# Fitting a minibinder to a YbjN domain-containing protein

How do you grip a surface where leucines and prolines lie among charged side chains and exposed backbone? Burying nonpolar groups is usually favorable, but stripping water from a polar group is costly unless it finds a new partner. This site on a YbjN domain-containing protein poses that problem for a 68-residue binder.

Target sequence: MESPPSLQLQSVAQAFGQQGWHCEPVEGREVLEAHFEAHHTHIQLHAQAFAQLNALSIVAECPLTSEPSHLAATLELLMRANKQLTLGSFEFDIDRQQLVFRITNLFDRERFDADIVSSMVHCAIAELDRIVPLVGVLTKTPADLLEDLSLPLLLEREDLLPPVPEEHTPDSLEGGWEEEL

Starting binder: GKQTKEDVFNAFYILQFIVIRGKTDEEIYKKYLEFKAKSKVPKDTIEWYFNFLMERKDLVRALYKGLN

Here is the predicted structure of the unmutated complex.
Amino acid sequence: MESPPSLQLQSVAQAFGQQGWHCEPVEGREVLEAHFEAHHTHIQLHAQAFAQLNALSIVAECPLTSEPSHLAATLELLMRANKQLTLGSFEFDIDRQQLVFRITNLFDRERFDADIVSSMVHCAIAELDRIVPLVGVLTKTPADLLEDLSLPLLLEREDLLPPVPEEHTPDSLEGGWEEEL
Amino acid sequence: GKQTKEDVFNAFYILQFIVIRGKTDEEIYKKYLEFKAKSKVPKDTIEWYFNFLMERKDLVRALYKGLN
């Protein structure tokens, strides 16, 4: 029924294993699914291998409900953030109400370098976790104050993000396959 | 879990608007105490967030044109 996973996807699973990251293959697809508890949000992550291209796409996402009054500002914030990025980009899936970070890399061989794979995952988690509190300020701003909110300044002020209380550490167990046992 | 994080960060945003909208530090402190008393978020966390925001009051206000 199902084809065996590609060498590319196997190498991604091996890289996840080396990091101690729990993941599950998605049946019938060249995709691994994983869950991470970041400082500001829970992250659902998909790693998709494209065997014909020796490419890997890492997609990290979390829920973001955007009221119609805040949509334009949300998209502007993400576009401004994208201009500052070296790797990857933010997306907002309007229909699914998901805040997304996507990073894609081409590899020179079928067995993807584990350090590069882990760096792509760390990048996606870190960038999504960084933008969430900035989006939080935006979404919690009353609609009548949105035009007064400076998005360029907000992106510069990491010192204004809510600090994470010590009691809420990001080392929570991943919930995926372990809950199925 | 995730709901707990939302309650904690929502408290931060509420404190932010208390700090932004108060005309004097006395008014800000009074509203902070009122919020602290009724919040379900631990008092130590509320106090920590309030101090964080007060240390940065001018920077927080600068995010919003016309709040001066």

Nothing here is measured in a lab: every structure and outcome is a computed prediction. Each mutant is built on and compared with the baseline, the best design so far. Residues are the binder's unless labelled as the target's.

## Helix 3 and the following loop

Q: Tyr49 lies against target Pro163 and Pro165, hydrogen-bonding to the former's backbone, while Arg56 touches target Leu160. Which way does predicted binding move with Tyr49Ile + Arg56Lys?

A: Downward, and no reliable bound structure emerges. Isoleucine lacks tyrosine's ring and hydroxyl, a plausible cost, but either mutation could be responsible.

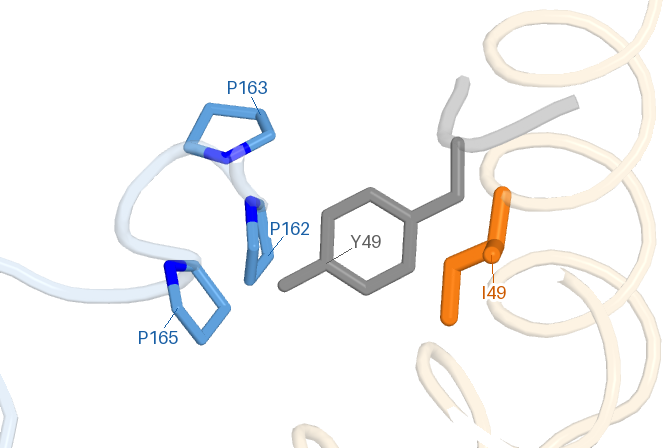
Tyr49Ile near target Pro162, Pro163 and Pro165, with the old side chain gray, the new one orange and target residues blue. Only one of the repeated predictions is pictured each time, with dashes for its possible hydrogen bonds; a bond that most other predictions lack is treated as absent in the text.

Q: Leu59 only grazes target Arg157, Asp159 and Leu160. Is the binder expected to bind better with Leu59Lys?

A: No, worse. Its placement becomes uncertain, perhaps because lysine brings positive charge close to target Arg157.

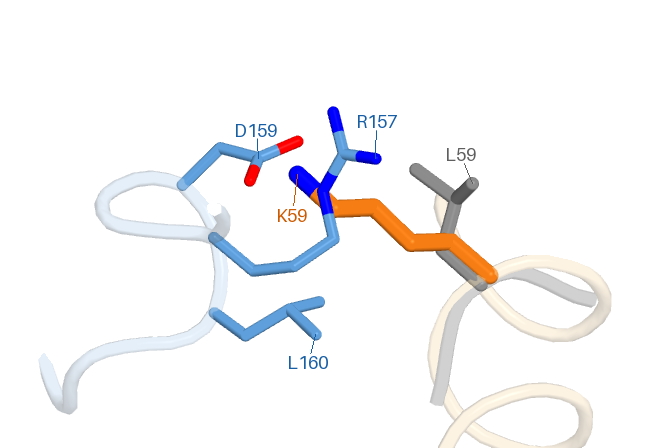
Leu59Lys, overlaid on the baseline pose, near target Arg157, Asp159 and Leu160.

Q: In the loop, Tyr64 hydrogen-bonds to target Thr141 and rests against target Asp148 and Leu149. Is Tyr64Arg predicted to strengthen or weaken binding?

A: To weaken it, leaving no dependable pose. A flexible, charged side chain probably substitutes poorly for a packed ring.

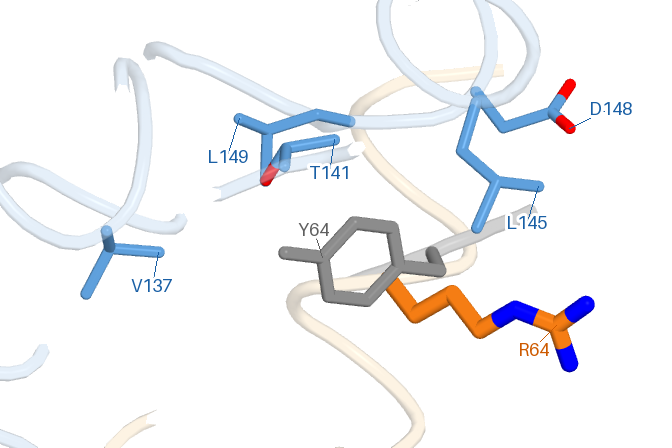
Tyr64Arg, overlaid on the baseline pose, near target Thr141, Asp148 and Leu149.

Q: Tyr49 and Tyr64 hydrogen-bond to target Pro163 and Thr141, respectively. Could Tyr49Leu + Tyr64Asn boost modelled binding?

A: No, it likely reduces it, and the binder cannot be placed with confidence. Both rings go at once, so their costs cannot be separated.

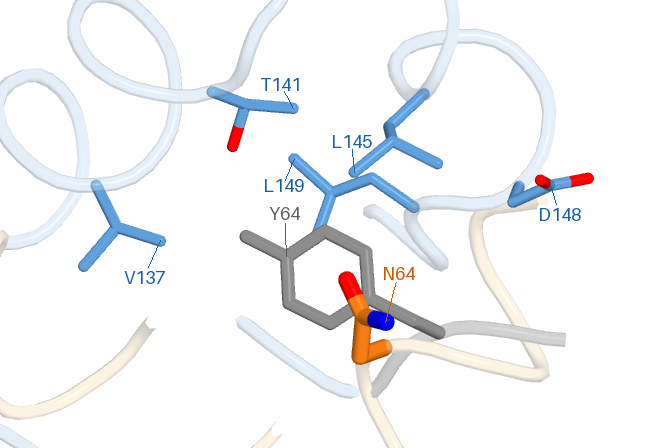
Tyr64Asn, overlaid on the baseline pose, near target Thr141, Asp148 and Leu149.

Q: Trp48 covers target Pro163, Val164 and Pro165, while Tyr64 bonds to target Thr141. Does Trp48Phe + Tyr64Phe bring a predicted gain in affinity?

A: No, predicted affinity is about unchanged. Phe48 touches only target Pro163. Phe64 loses the hydrogen bond but keeps its packing and adds target Leu145, suggesting that the ring matters more than the hydroxyl.

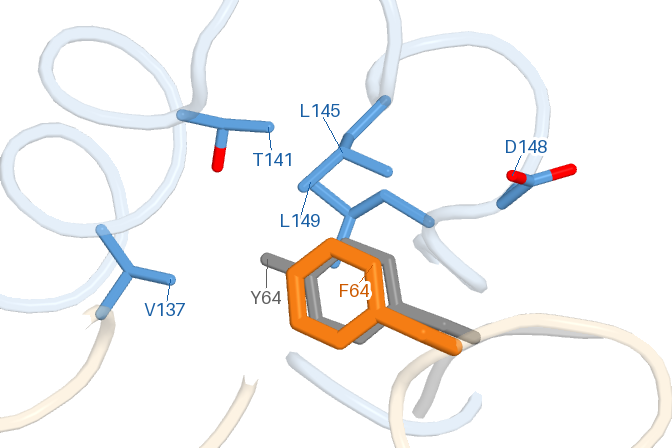
Tyr64Phe among target Thr141, Leu145, Asp148 and Leu149.

## The face of helix 1

Q: Phe9 sits against target His40 and Pro162, and Arg21 against target Leu145. Where does computed binding go with Phe9Tyr + Arg21Leu?

A: Nowhere; it stays about flat. Tyr9 keeps the same partners, presumably because it keeps the ring, while Leu21 only brushes target Leu145.

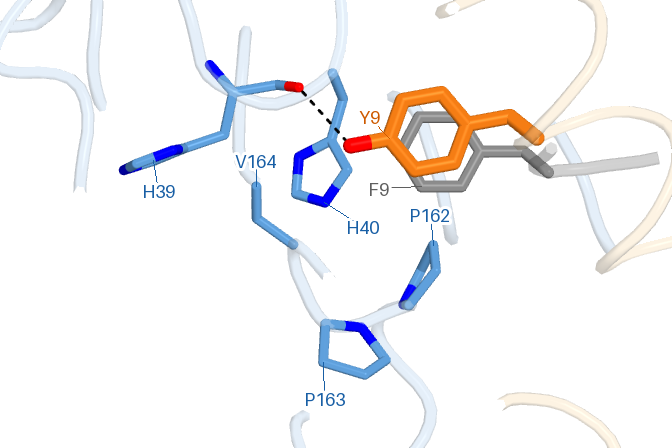
Phe9Tyr beside target His40 and Pro162.

Q: Tyr13 lies across target Gly136, Val137 and Lys140 and hydrogen-bonds to the backbone of target Pro133. Is predicted binding better with Tyr13Asp?

A: No, worse, with no trustworthy pose. Glycine leaves a shallow hollow on the target helix, which short, charged aspartate probably cannot cover.

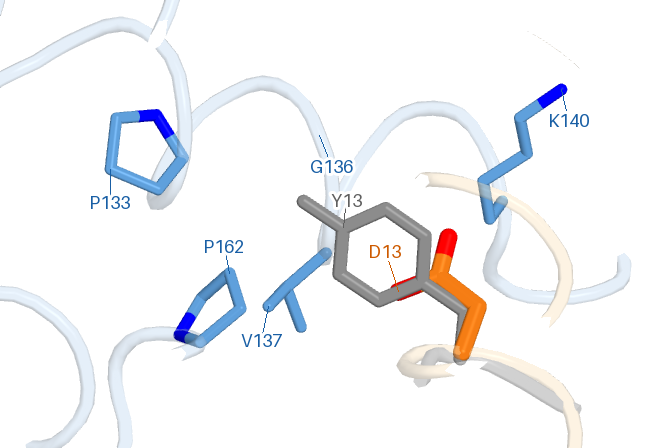
Tyr13Asp, overlaid on the baseline pose, near target Pro133, Gly136, Val137 and Lys140.

Q: Phe12 presses on target Leu161, Pro162 and Pro163. Is Phe12Leu predicted to strengthen or weaken binding?

A: To weaken it, and the bound arrangement becomes unclear. Aromatic faces pack well against proline rings, so being nonpolar may not be enough here.

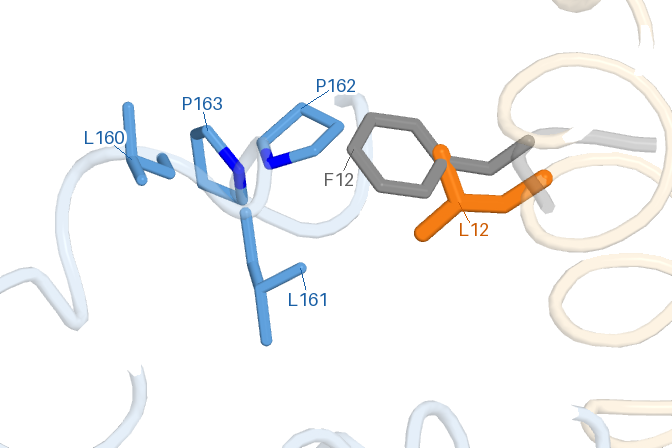
Phe12Leu beside target Leu161, Pro162 and Pro163.

## The rim and the binder's N-terminus

Q: Leu59 sits at the fringe of target Arg157, Asp159 and Leu160. Could Leu59Asp boost predicted binding?

A: Yes, by a large margin, and this mutant becomes the baseline. Asp59 forms a salt bridge with target Arg157 and packs against target Leu160. Since lysine here does worse than leucine, complementary charge is the likely explanation.

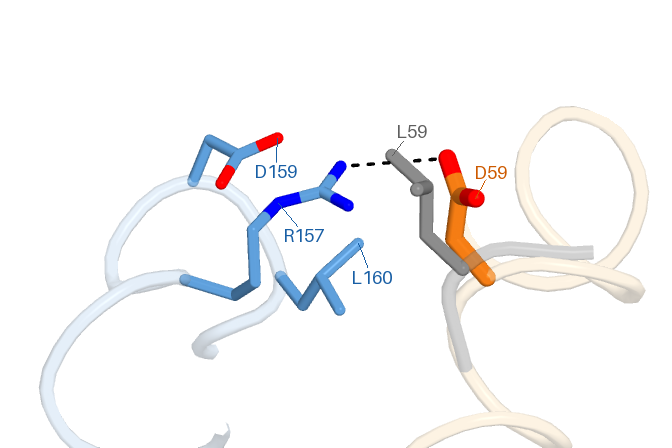
Leu59Asp beside target Arg157, Asp159 and Leu160.

Q: Neither Gln3, in the opening loop, nor Ile14, on helix 1, steadily touches the target. Does Gln3Val + Ile14Asp raise predicted affinity?

A: Yes, it improves, and both mutations carry forward. Asp14 makes a salt bridge with target Lys140, while Val3 finds no lasting partner. Elsewhere, Lys5 and Val8 reach target His168, and Val8 and Arg21 leave their earlier partners. The bridge may explain the gain, but neither mutation is tested alone.

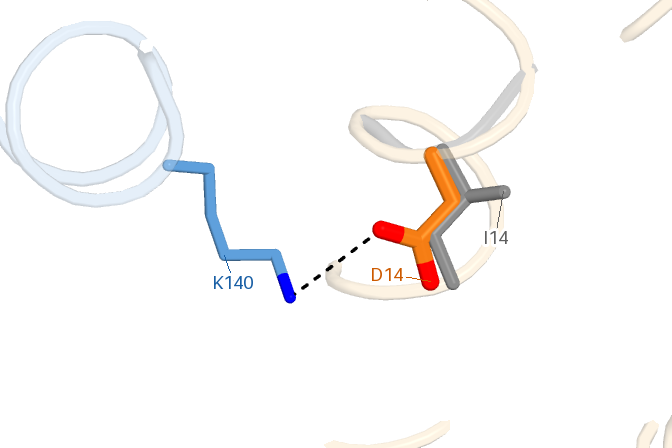
Ile14Asp beside target Lys140.

Q: Phe17, on helix 1, now contacts target Lys140, Thr141, Pro142 and Leu145. Which way does modelled binding move with Phe17Asn?

A: Upward, giving a new baseline. Asn17 hydrogen-bonds to the backbone of target Lys140 and touches target Pro142, while Ile20 and Arg21 settle onto target Leu145. A smaller, polar side chain may suit this exposed backbone and leave its neighbors room.

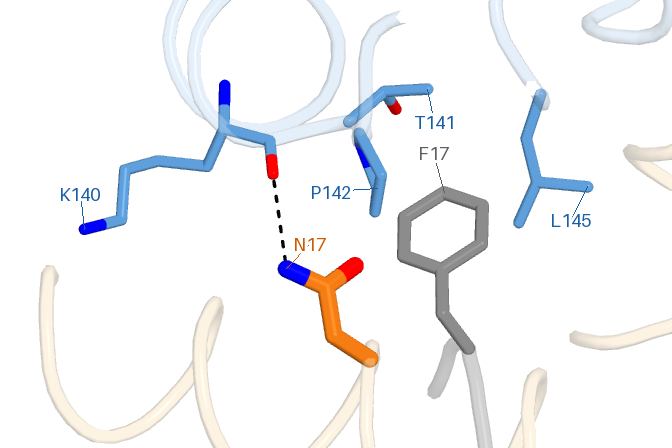
Phe17Asn beside target Lys140, Thr141, Pro142 and Leu145.

Q: Lys2, in the opening loop, has no stable target contact. Is binding expected to be better with Lys2Gly?

A: No, about the same. Glycine has no partner either, so the position probably contributes little.

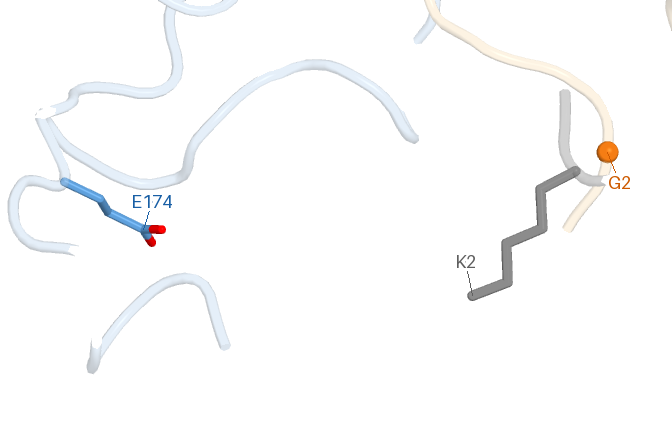
Lys2Gly shown with target Glu174.

Q: Arg21 now touches target Pro142 and Leu145 and forms a salt bridge with target Asp144. Is Arg21Lys predicted to strengthen or weaken binding?

A: Neither; predicted binding holds about level. Lys21 retains only target Pro142, so this bridge appears dispensable.

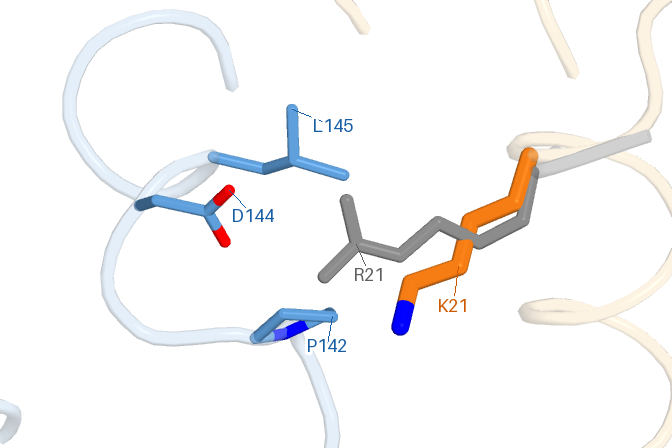
Arg21Lys beside target Pro142, Asp144 and Leu145.

## The central contacts and their neighbors

Q: Val8, on helix 1, touches target Pro165, while Asp44, on helix 3, has no steady partner. Could Val8Leu + Asp44Tyr boost computed binding?

A: No, it likely reduces it. Leu8 shifts to target His168 and Tyr44 hydrogen-bonds to target Glu167, but Tyr49 loses its bond to the backbone of target Pro163. Together, the mutations may disturb the fit along the target's proline-rich loop.

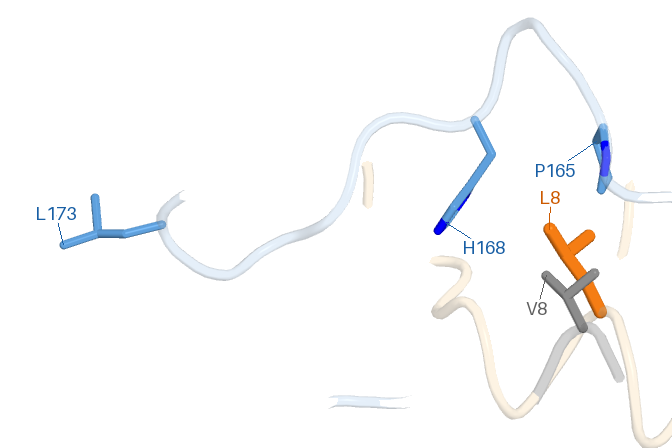
Val8Leu near target Pro165, His168 and Leu173.

Q: Tyr13 now covers target Gly136, Val137, Lys140 and Pro162, and Ile20 meets target Leu145. Is Tyr13Trp + Ile20Leu a predicted gain in affinity?

A: No, predicted affinity falls. Both positions keep their partners, and Trp13 adds target Pro133. However, target Lys140 trades its salt bridge with Asp14 for a hydrogen bond with Asn10, and Arg21 leaves target Leu145. The larger ring may displace its neighbors, though Leu20 could contribute.

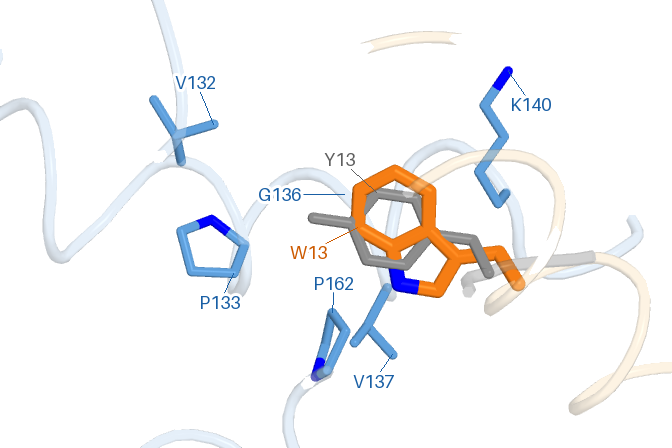
Tyr13Trp among target Pro133, Gly136, Val137, Lys140 and Pro162.

Q: Phe9 now rests against target His40, Pro162 and Pro165. In which direction does Phe9Asn move predicted binding?

A: Downward. Asn9 hydrogen-bonds to the backbone of target His40 but loses both prolines, and the Asp14 salt bridge disappears. The new bond apparently cannot repay the lost packing, which tyrosine preserves.

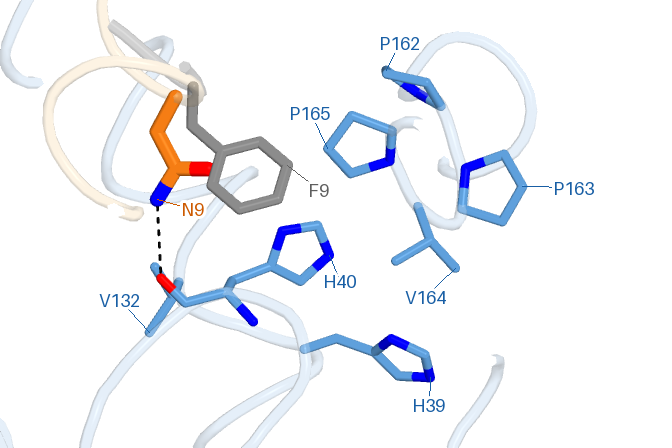
Phe9Asn near target His40, Pro162 and Pro165.

Q: Asn17 bonds to the backbone of target Lys140, and Tyr64 to target Thr141. Is modelled binding better with Asn17Glu + Tyr64Phe?

A: No, about the same. Both hydrogen bonds vanish, but Glu17 still touches target Pro142 and Phe64 keeps the ring's contacts. Asparagine's earlier advantage may therefore owe more to replacing phenylalanine with something polar than to a specific bond.

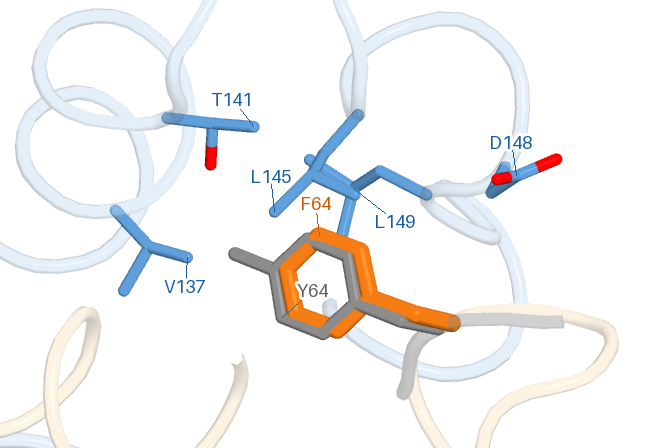
Tyr64Phe beside target Thr141, Leu145, Asp148 and Leu149.

Q: Phe9 and Tyr13 share target Pro162, and reach target His40 and Gly136, respectively. Is Phe9Leu + Tyr13Met predicted to strengthen or weaken binding?

A: To weaken it greatly. Met13 keeps tyrosine's partners and adds target Pro133, which becomes Leu9's only contact. Trp48 loses target Val164 and Pro165, and Tyr49 loses its backbone hydrogen bond. Removing both rings seems to loosen the hold on the target's proline-rich loop, though each mutation's share is unknown.

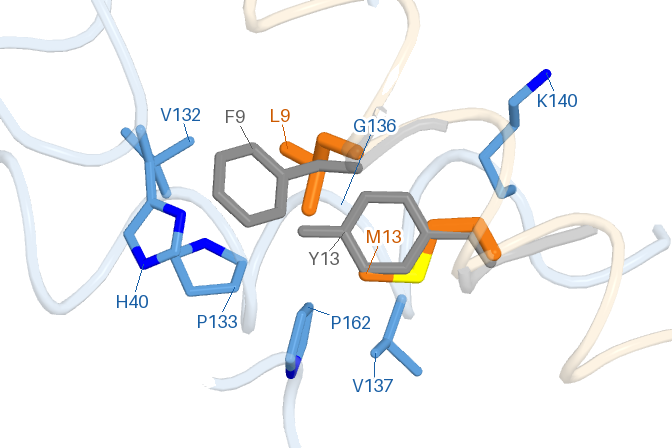
Phe9Leu + Tyr13Met among target His40, Pro133, Gly136, Val137, Lys140 and Pro162.

## The whole interface

The best design carries Gln3Val + Ile14Asp + Phe17Asn + Leu59Asp. It has a confidently modelled interface and is predicted to bind far better than the start.

Its sequence: GKVTKEDVFNAFYDLQNIVIRGKTDEEIYKKYLEFKAKSKVPKDTIEWYFNFLMERKDDVRALYKGLN

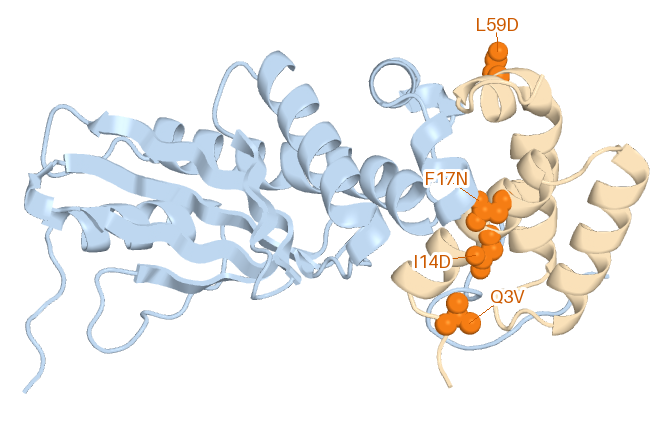
The final complex, with the target pale blue, the binder pale orange and side chains that differ from the start as orange spheres.

The predictions favor an aromatic center: phenylalanine or tyrosine at 9 and phenylalanine at 12 against the target's prolines, tyrosine at 13 over target Gly136, and either ring at 64 beside target Thr141. Trp48, Tyr49 and Phe52 extend the cover around target Pro163, though none is tested alone and phenylalanine seems acceptable at 48. The best design also retains, untested, Lys5's salt bridge with target Glu37 and backbone hydrogen bonds from Leu63 and Lys65 to target Ser150 and Asp148.

At the rim, the predictions favor aspartate at 59 facing target Arg157, probably aspartate at 14 facing target Lys140, and a polar residue at 17. Positions 2 and 21 look tolerant. The changes to avoid are positive charge at 59, nonaromatic replacements for the central rings and, more tentatively, extra bulk at 8 or 13.